Client: What stands out at this site on the Pontimonas ribonuclease P protein component?

Consultant: A valine on a helix rich in arginine and lysine, offering a greasy foothold amid positive charge. All structures and binding effects here are predictions from computer models, not measurements.

Client: The target sequence is: MLPAQHRITRGEDYRRVLGRGSKSRTPLGLVSVLDNALGSPRFGFVVSKAVGNAVLRNLVKRRLRAAAQRLLGEPYSVDVVVRAAPGATKVTVAEAEHELRKVLSR

The starting binder is: DSLEYRREAQRLIREMADMFGNGKYDSRMARDFYQADDQVDRGEASAEKIRRLRRLLERVQKYSGDDDDDDDDDDDYDEDDDD

Predicted starting complex, target first:
Amino acid sequence: MLPAQHRITRGEDYRRVLGRGSKSRTPLGLVSVLDNALGSPRFGFVVSKAVGNAVLRNLVKRRLRAAAQRLLGEPYSVDVVVRAAPGATKVTVAEAEHELRKVLSR
Amino acid sequence: DSLEYRREAQRLIREMADMFGNGKYDSRMARDFYQADDQVDRGEASAEKIRRLRRLLERVQKYSGDDDDDDDDDDDYDEDDDD
């Protein structure tokens, strides 16, 4: 479970990251990354009905949160929004972590 | 051989995800599936965990297509949409 201080919860923050963040296309979908001043990462997830039914959407959200939790010990000072693609249903937590590390290490 | 068990567990999870994507589930099966997916991700697969996964898959397979009208049981999970 991703702790509350590492979650993007405000719509304003989502819009800012999606609008101003650096974008990378990944097997997860579109990953937007924007510098923050917090010294630690925050994550938000956009998982629409295009991904699948409620069970598949929840599976993807659970996997993405688990992957993000593995990154909390890293000194990334960024807000990250993942807009999941339908293919995200086939991405394991380990693969999601790998893809997010790749994006954040650039 | 824990690598072989992990590979089989992942295969079973993928098969169940495909079946859930076609709307064959009830809320208890969905909760058991999420727990199983988390357990496979967190660590060691074993012969016992494979047997549990196969029993869950059998439940999902035997959940007749005639009862697909239970899809509204998962509405609570849509609250995380940002629409």

How do they meet?

Consultant: That valine is the target's V55, surrounded by binder F20, Y25, F33 and Y34. On the binder's second helix, D37 and D41 form salt bridges with target R63 and R70. A long acidic tail follows the helices. Each design mutates the template, meaning the best binder so far.

Client: Which direction does affinity move with D37Y+D74E+D81E?

Consultant: Sharply downward, in the prediction, with no reliable binding arrangement. Binder D37 touches target L59 and pairs with R63, whose charge tyrosine cannot match. That is the likeliest cause, as the two tail positions have no stable contacts to lose.

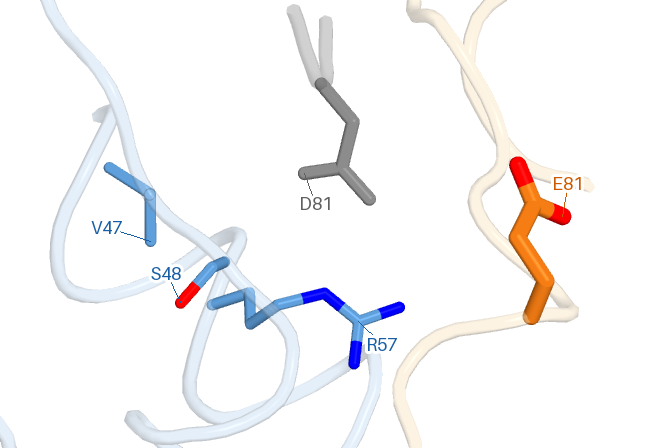
D81E, overlaid on the template's pose, near target V47, S48 and R57, with the old side chain gray, the new one orange and target residues blue. These views use one predicted model apiece and draw its polar contacts as dashes; the text counts only contacts that most of the models share.

Client: Suppose someone swaps in F20E+D41N+D78I. Is that an upgrade?

Consultant: No, a large predicted downgrade, and the binder's placement becomes uncertain. F20E puts a charge where the first helix covers target V55, while D41N removes the charge facing target R70. Either could hurt; D78 is an unattached tail residue.

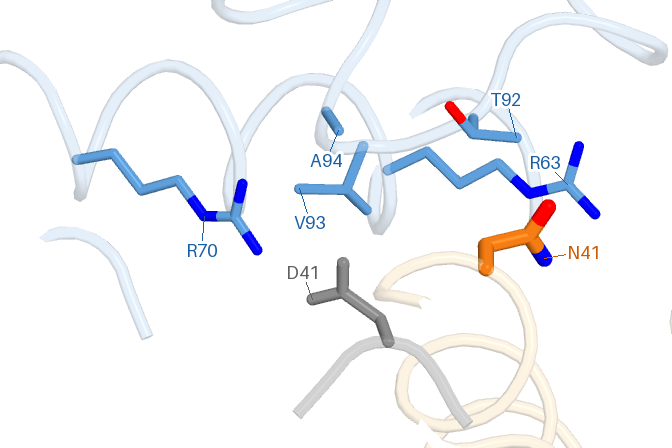
D41N with target R63, R70 and V93.

Client: What verdict would you give G21F+Y25W+D41Y?

Consultant: Very unfavourable; predicted binding falls and no dependable complex emerges. Binder G21 only brushes target N53 and L56, loop residue Y25 rests against V55, and D41 meets R70 and V93. All three grow, so crowding is plausible.

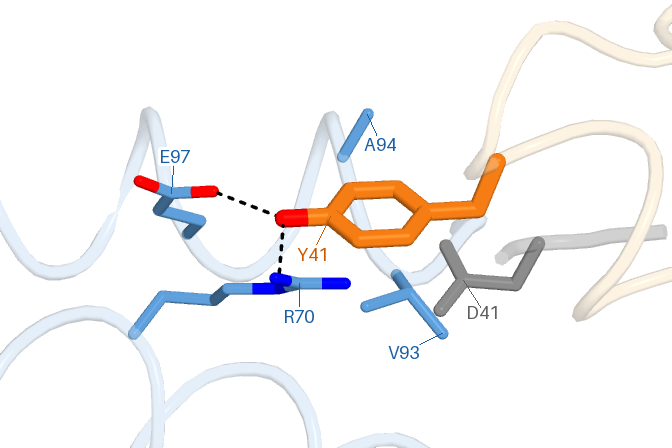
D41Y with target R70, V93 and E97.

Client: True or false: F20Y+D74E+D80N strengthens binding.

Consultant: False; modelled binding gets much weaker. Binder Y20 keeps the V55 contact and backbone hydrogen bond to target N53. E74 gains a backbone hydrogen bond with target K61, Y34 bonds to V55's backbone, and N80 stays free. These contacts don't explain the drop.

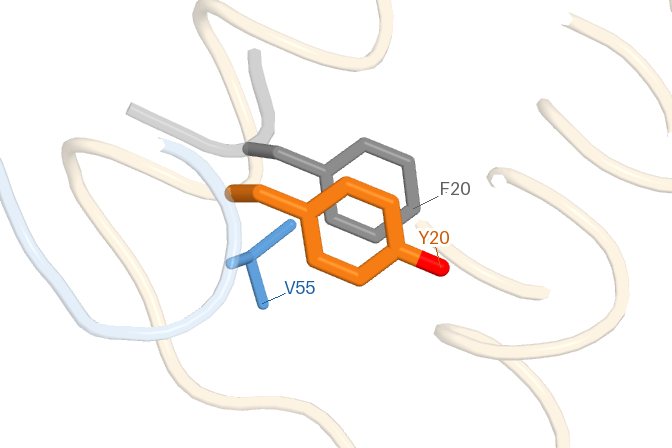
F20Y beside target V55.

Client: Suppose F20I+F33A+Y34I is present. Does the binder become poorer?

Consultant: Yes, far poorer by prediction, with no trustworthy placement. Three aromatic rings leave target V55 together. F33 also covers target L59, and Y34 reaches R62 and hydrogen-bonds to N58. The smaller replacements probably cannot fill that space.

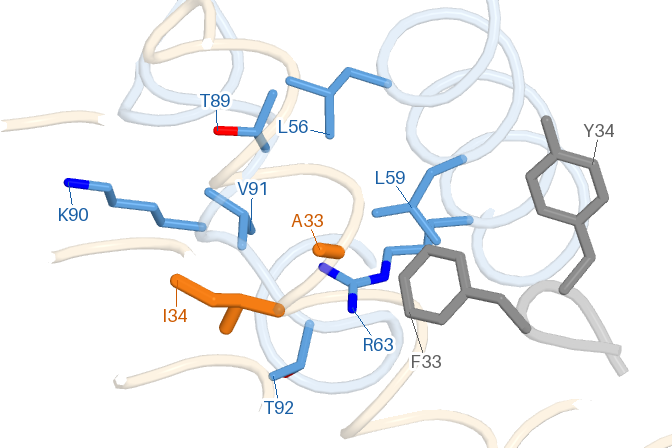
Y34I and F33A, overlaid on the template's pose, with target L56, L59 and R63.

Client: Which way does affinity go with A17V+G23T+Y34T?

Consultant: Steeply downward in the models, which settle on no arrangement. Binder A17 lightly touches target L56 and L59, and loop residue G23 skims N53. Y34 has more to lose: threonine keeps a hydroxyl but probably lacks the reach to target N58.

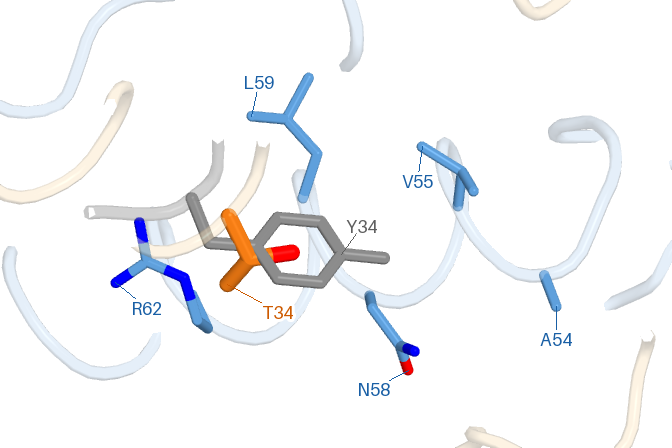
Y34T with target V55, N58 and R62.

Client: Would Y34M+D78F+D81S be an upgrade?

Consultant: No, a major predicted downgrade, without a credible docking. Methionine is long and hydrophobic, but lacks the ring and hydroxyl that Y34 presents to target V55, N58 and R62. The tail also loses charge, though neither position has a lasting contact.

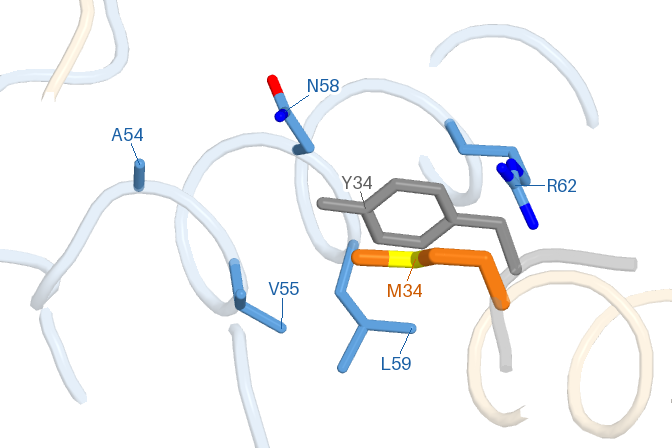
Y34M with target V55, N58 and R62.

Client: Your verdict on Y34E+Y77L?

Consultant: Strongly unfavourable; computed binding goes down and the pose is unresolved. Glutamate might seem suited to target R62, but it cannot cover V55 as a ring does. Binder Y77 has no steady partner here, so I suspect position 34.

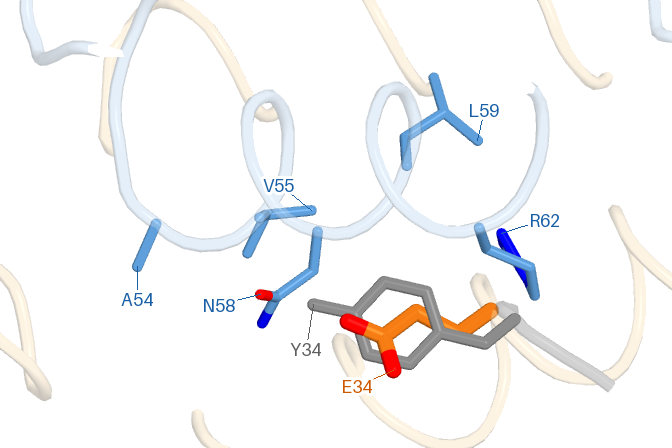
Y34E with target V55, N58 and R62.

Client: True or false: G21H+D74L+D78Y improves binding.

Consultant: False; predicted binding is much weaker, with no convincing complex. Histidine may crowd target N53 and L56, which glycine only grazes. Removing two tail aspartates could also lessen general attraction to this basic protein, even without fixed contacts.

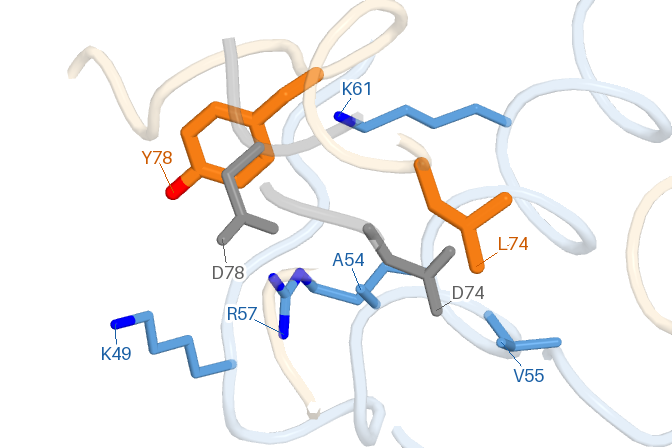
D78Y and D74L near target K49, R57 and K61.

Client: With D41F+D74M+D80W, does the binder become poorer?

Consultant: Yes, it is predicted to be poorer. The binder shifts, and F41 touches target T92 and V93 without the aspartate's bridge to R70. The formerly free tail positions put M74 against target A54 and W80 against Y14. The added hydrophobic contact apparently fails to offset what is given up.

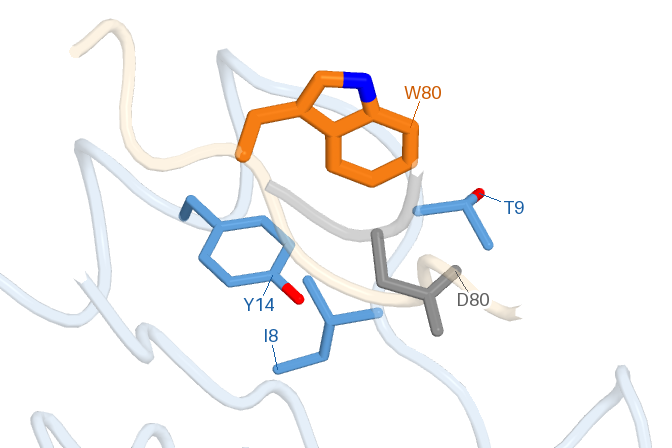
D80W near target I8, T9 and Y14, with the old binder overlaid on the new pose.

Client: Which direction does affinity move with A17I+G21A+D69E?

Consultant: Upward, by prediction, so this becomes the template. Binder I17 now sits firmly against target L56 and L59, plausibly filling space alanine leaves empty. A21 still only brushes target N53 and L56, and E69 stays free. The pose also shifts: binder D72 bridges to target R57 and K61, and D73 gains a backbone hydrogen bond with N58. No single mutation can take the credit.

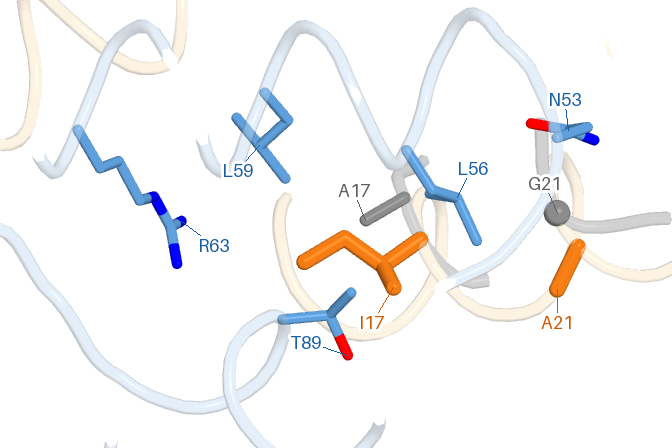
A17I and G21A with target N53, L56 and L59.

Client: Suppose someone swaps in I17A+E79D. An upgrade?

Consultant: No, a predicted downgrade. Alanine loses target L59 and scarcely reaches L56. In the template, binder E79 touches target L18 and bridges to R83; the shorter aspartate does neither. The pose moves and the D72 and D73 links disappear, though binder D18 finds target K90. Length may matter at both positions.

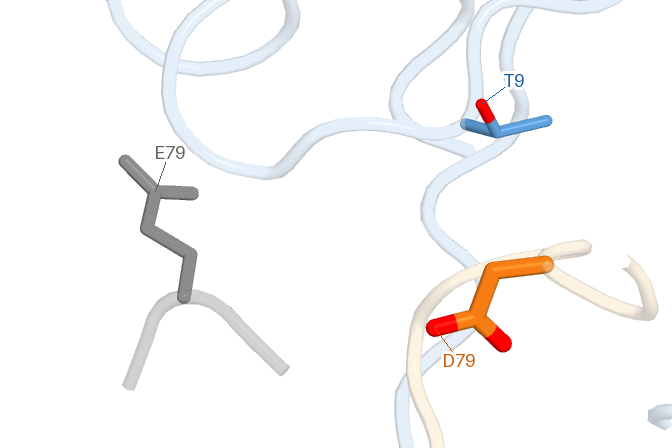
E79D near target T9, with the old binder overlaid on the new pose.

Client: What verdict does F20W+F33L+E79K get?

Consultant: Very unfavourable; modelled binding goes down. Binder W20 keeps target N53 and V55, but L33 loses V55 and L59. K79, now positive, leaves target R83 for T9 and Y14. The pose shifts and the D72 and D73 links go. New contacts, including binder A30 against V55, apparently don't compensate.

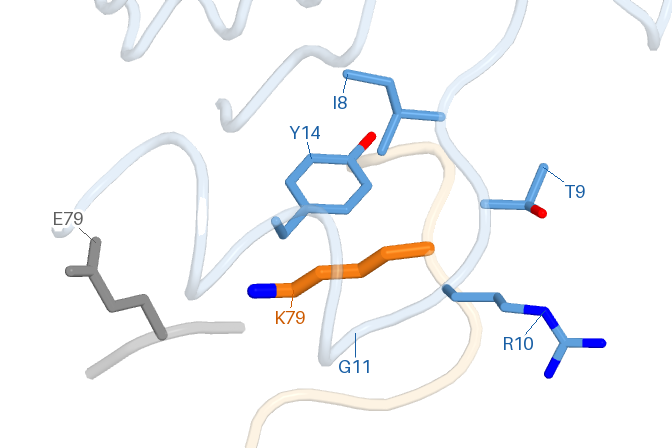
E79K near target T9, R10 and Y14, with the old binder overlaid on the new pose.

Client: True or false: A21Y+F33V+D72N strengthens binding.

Consultant: False; expected binding is far weaker, and no placement is reliable. Tyrosine adds bulk beside target N53 and L56, valine shrinks the cover over V55 and L59, and asparagine removes the charge pairing with R57 and K61. Any could contribute.

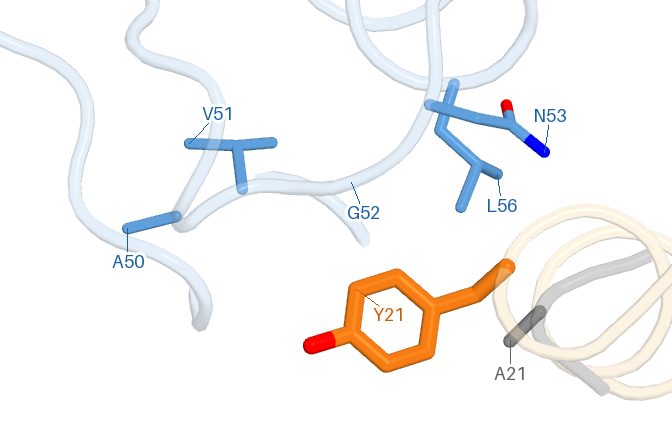
A21Y with target G52, N53 and L56.

Client: Suppose Y34N+Q39L is present. Is the binder poorer?

Consultant: Yes, much poorer in the prediction. Binder N34 only skims target V55, N58, L59 and R62, without tyrosine's hydrogen bond to N58. Position 39 has no stable contact either way, which points to the missing tyrosine. A new bridge from binder D37 to target R62 doesn't rescue it.

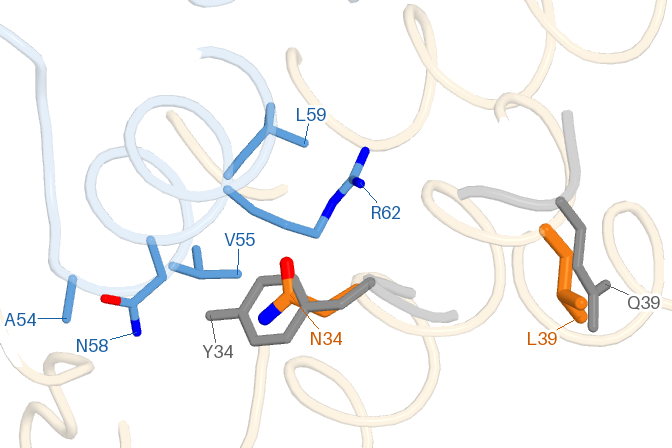
Y34N and Q39L, with target V55, N58 and R62.

Client: Where does affinity go with D41S+D72E?

Consultant: Upward in the models, making this the template. Binder S41 trades the R70 salt bridge for a backbone hydrogen bond with that arginine and still touches target V93. E72 only brushes target R57 and K61, and binder D74 loses K61, but D38 gains a bridge to target R62. That gain may help, though the contacts don't clearly explain the improvement.

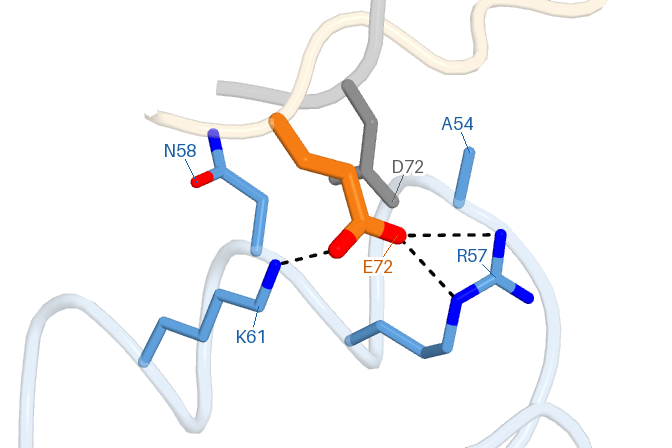
D72E with target R57, N58 and K61.

Client: Would swapping in D37N+E79R be an upgrade?

Consultant: No, a severe predicted downgrade, leaving the complex ill-defined. Both acids pair with target arginines, D37 with R63 and E79 with R83. Neutralising one and reversing the other probably spoils the charge match.

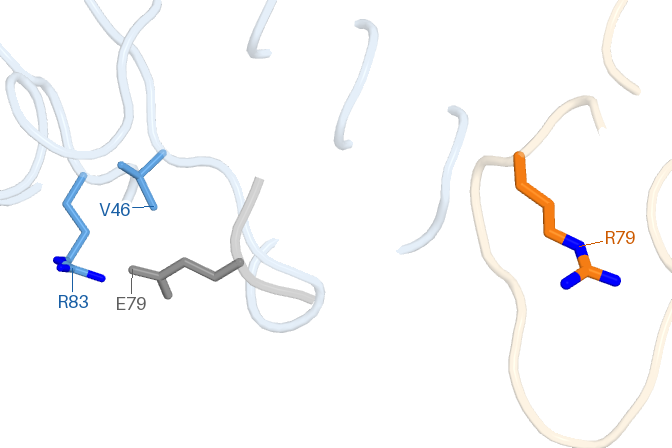
E79R, overlaid on the template's pose, with target V46 and R83.

Client: What verdict would you give M16L+F20L+I50V?

Consultant: Favourable; predicted binding goes up, and this design is carried forward. Binder L20 keeps the V55 contact and backbone bond to target N53, while A21 now settles against L56. Perhaps leucine lets the first helix sit closer. Positions 16 and 50 have no steady target contacts but could adjust the binder's own helices, so the cause stays open.

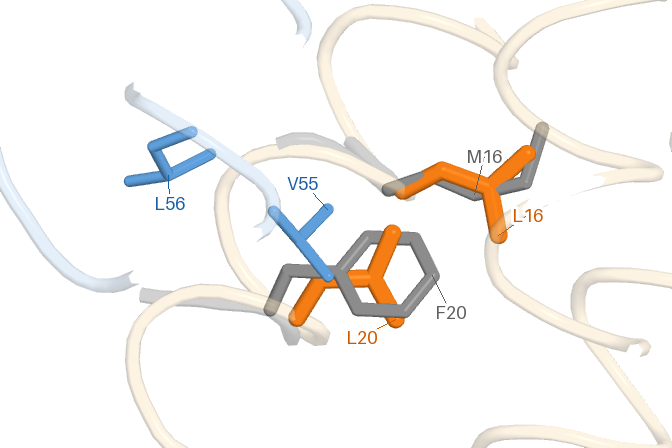
F20L and M16L near target V55 and L56.

Client: Which design is best overall?

Consultant: That one, with a confidently modelled interface and far better predicted binding than the start. It carries M16L+A17I+F20L+G21A+D41S+I50V+D69E+D72E, and reads: DSLEYRREAQRLIRELIDMLANGKYDSRMARDFYQADDQVSRGEASAEKVRRLRRLLERVQKYSGDDDEDDEDDDDYDEDDDD

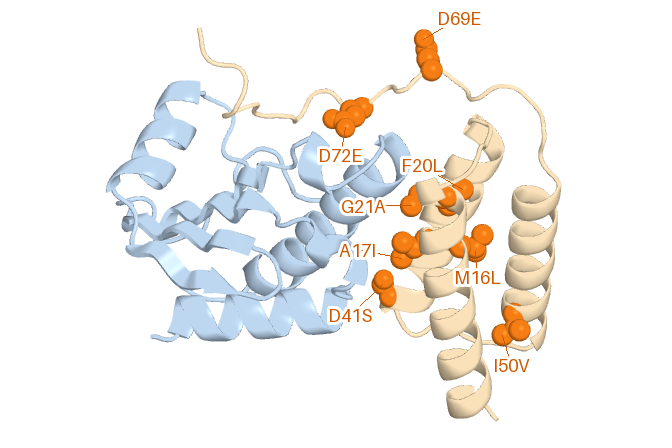
The final complex, with the target pale blue, the binder pale orange and side chains that differ from the start as orange spheres.

Client: So what does this target want from a binder?

Consultant: The predictions favour a snug hydrophobic cover over target V55, L56 and L59, with acids around it. On the binder, that means aliphatic I17 and L20, small A21, and aromatic Y25, F33 and Y34, the last also hydrogen-bonding to target N58. Binder D37 and D38 meet target R63 and R62, while small, polar S41 sits by R70 and V93. In the final tail, E72 bridges to target R57 and K61, E79 pairs with R83, and Y77 rests on G11 and Y14.

The models argue against replacing Y34, shrinking F33, putting rings at 21 or 41, or removing the negative charge at 37 or 79. Because mutations always come in groups, these preferences are inferences, best supported for Y34.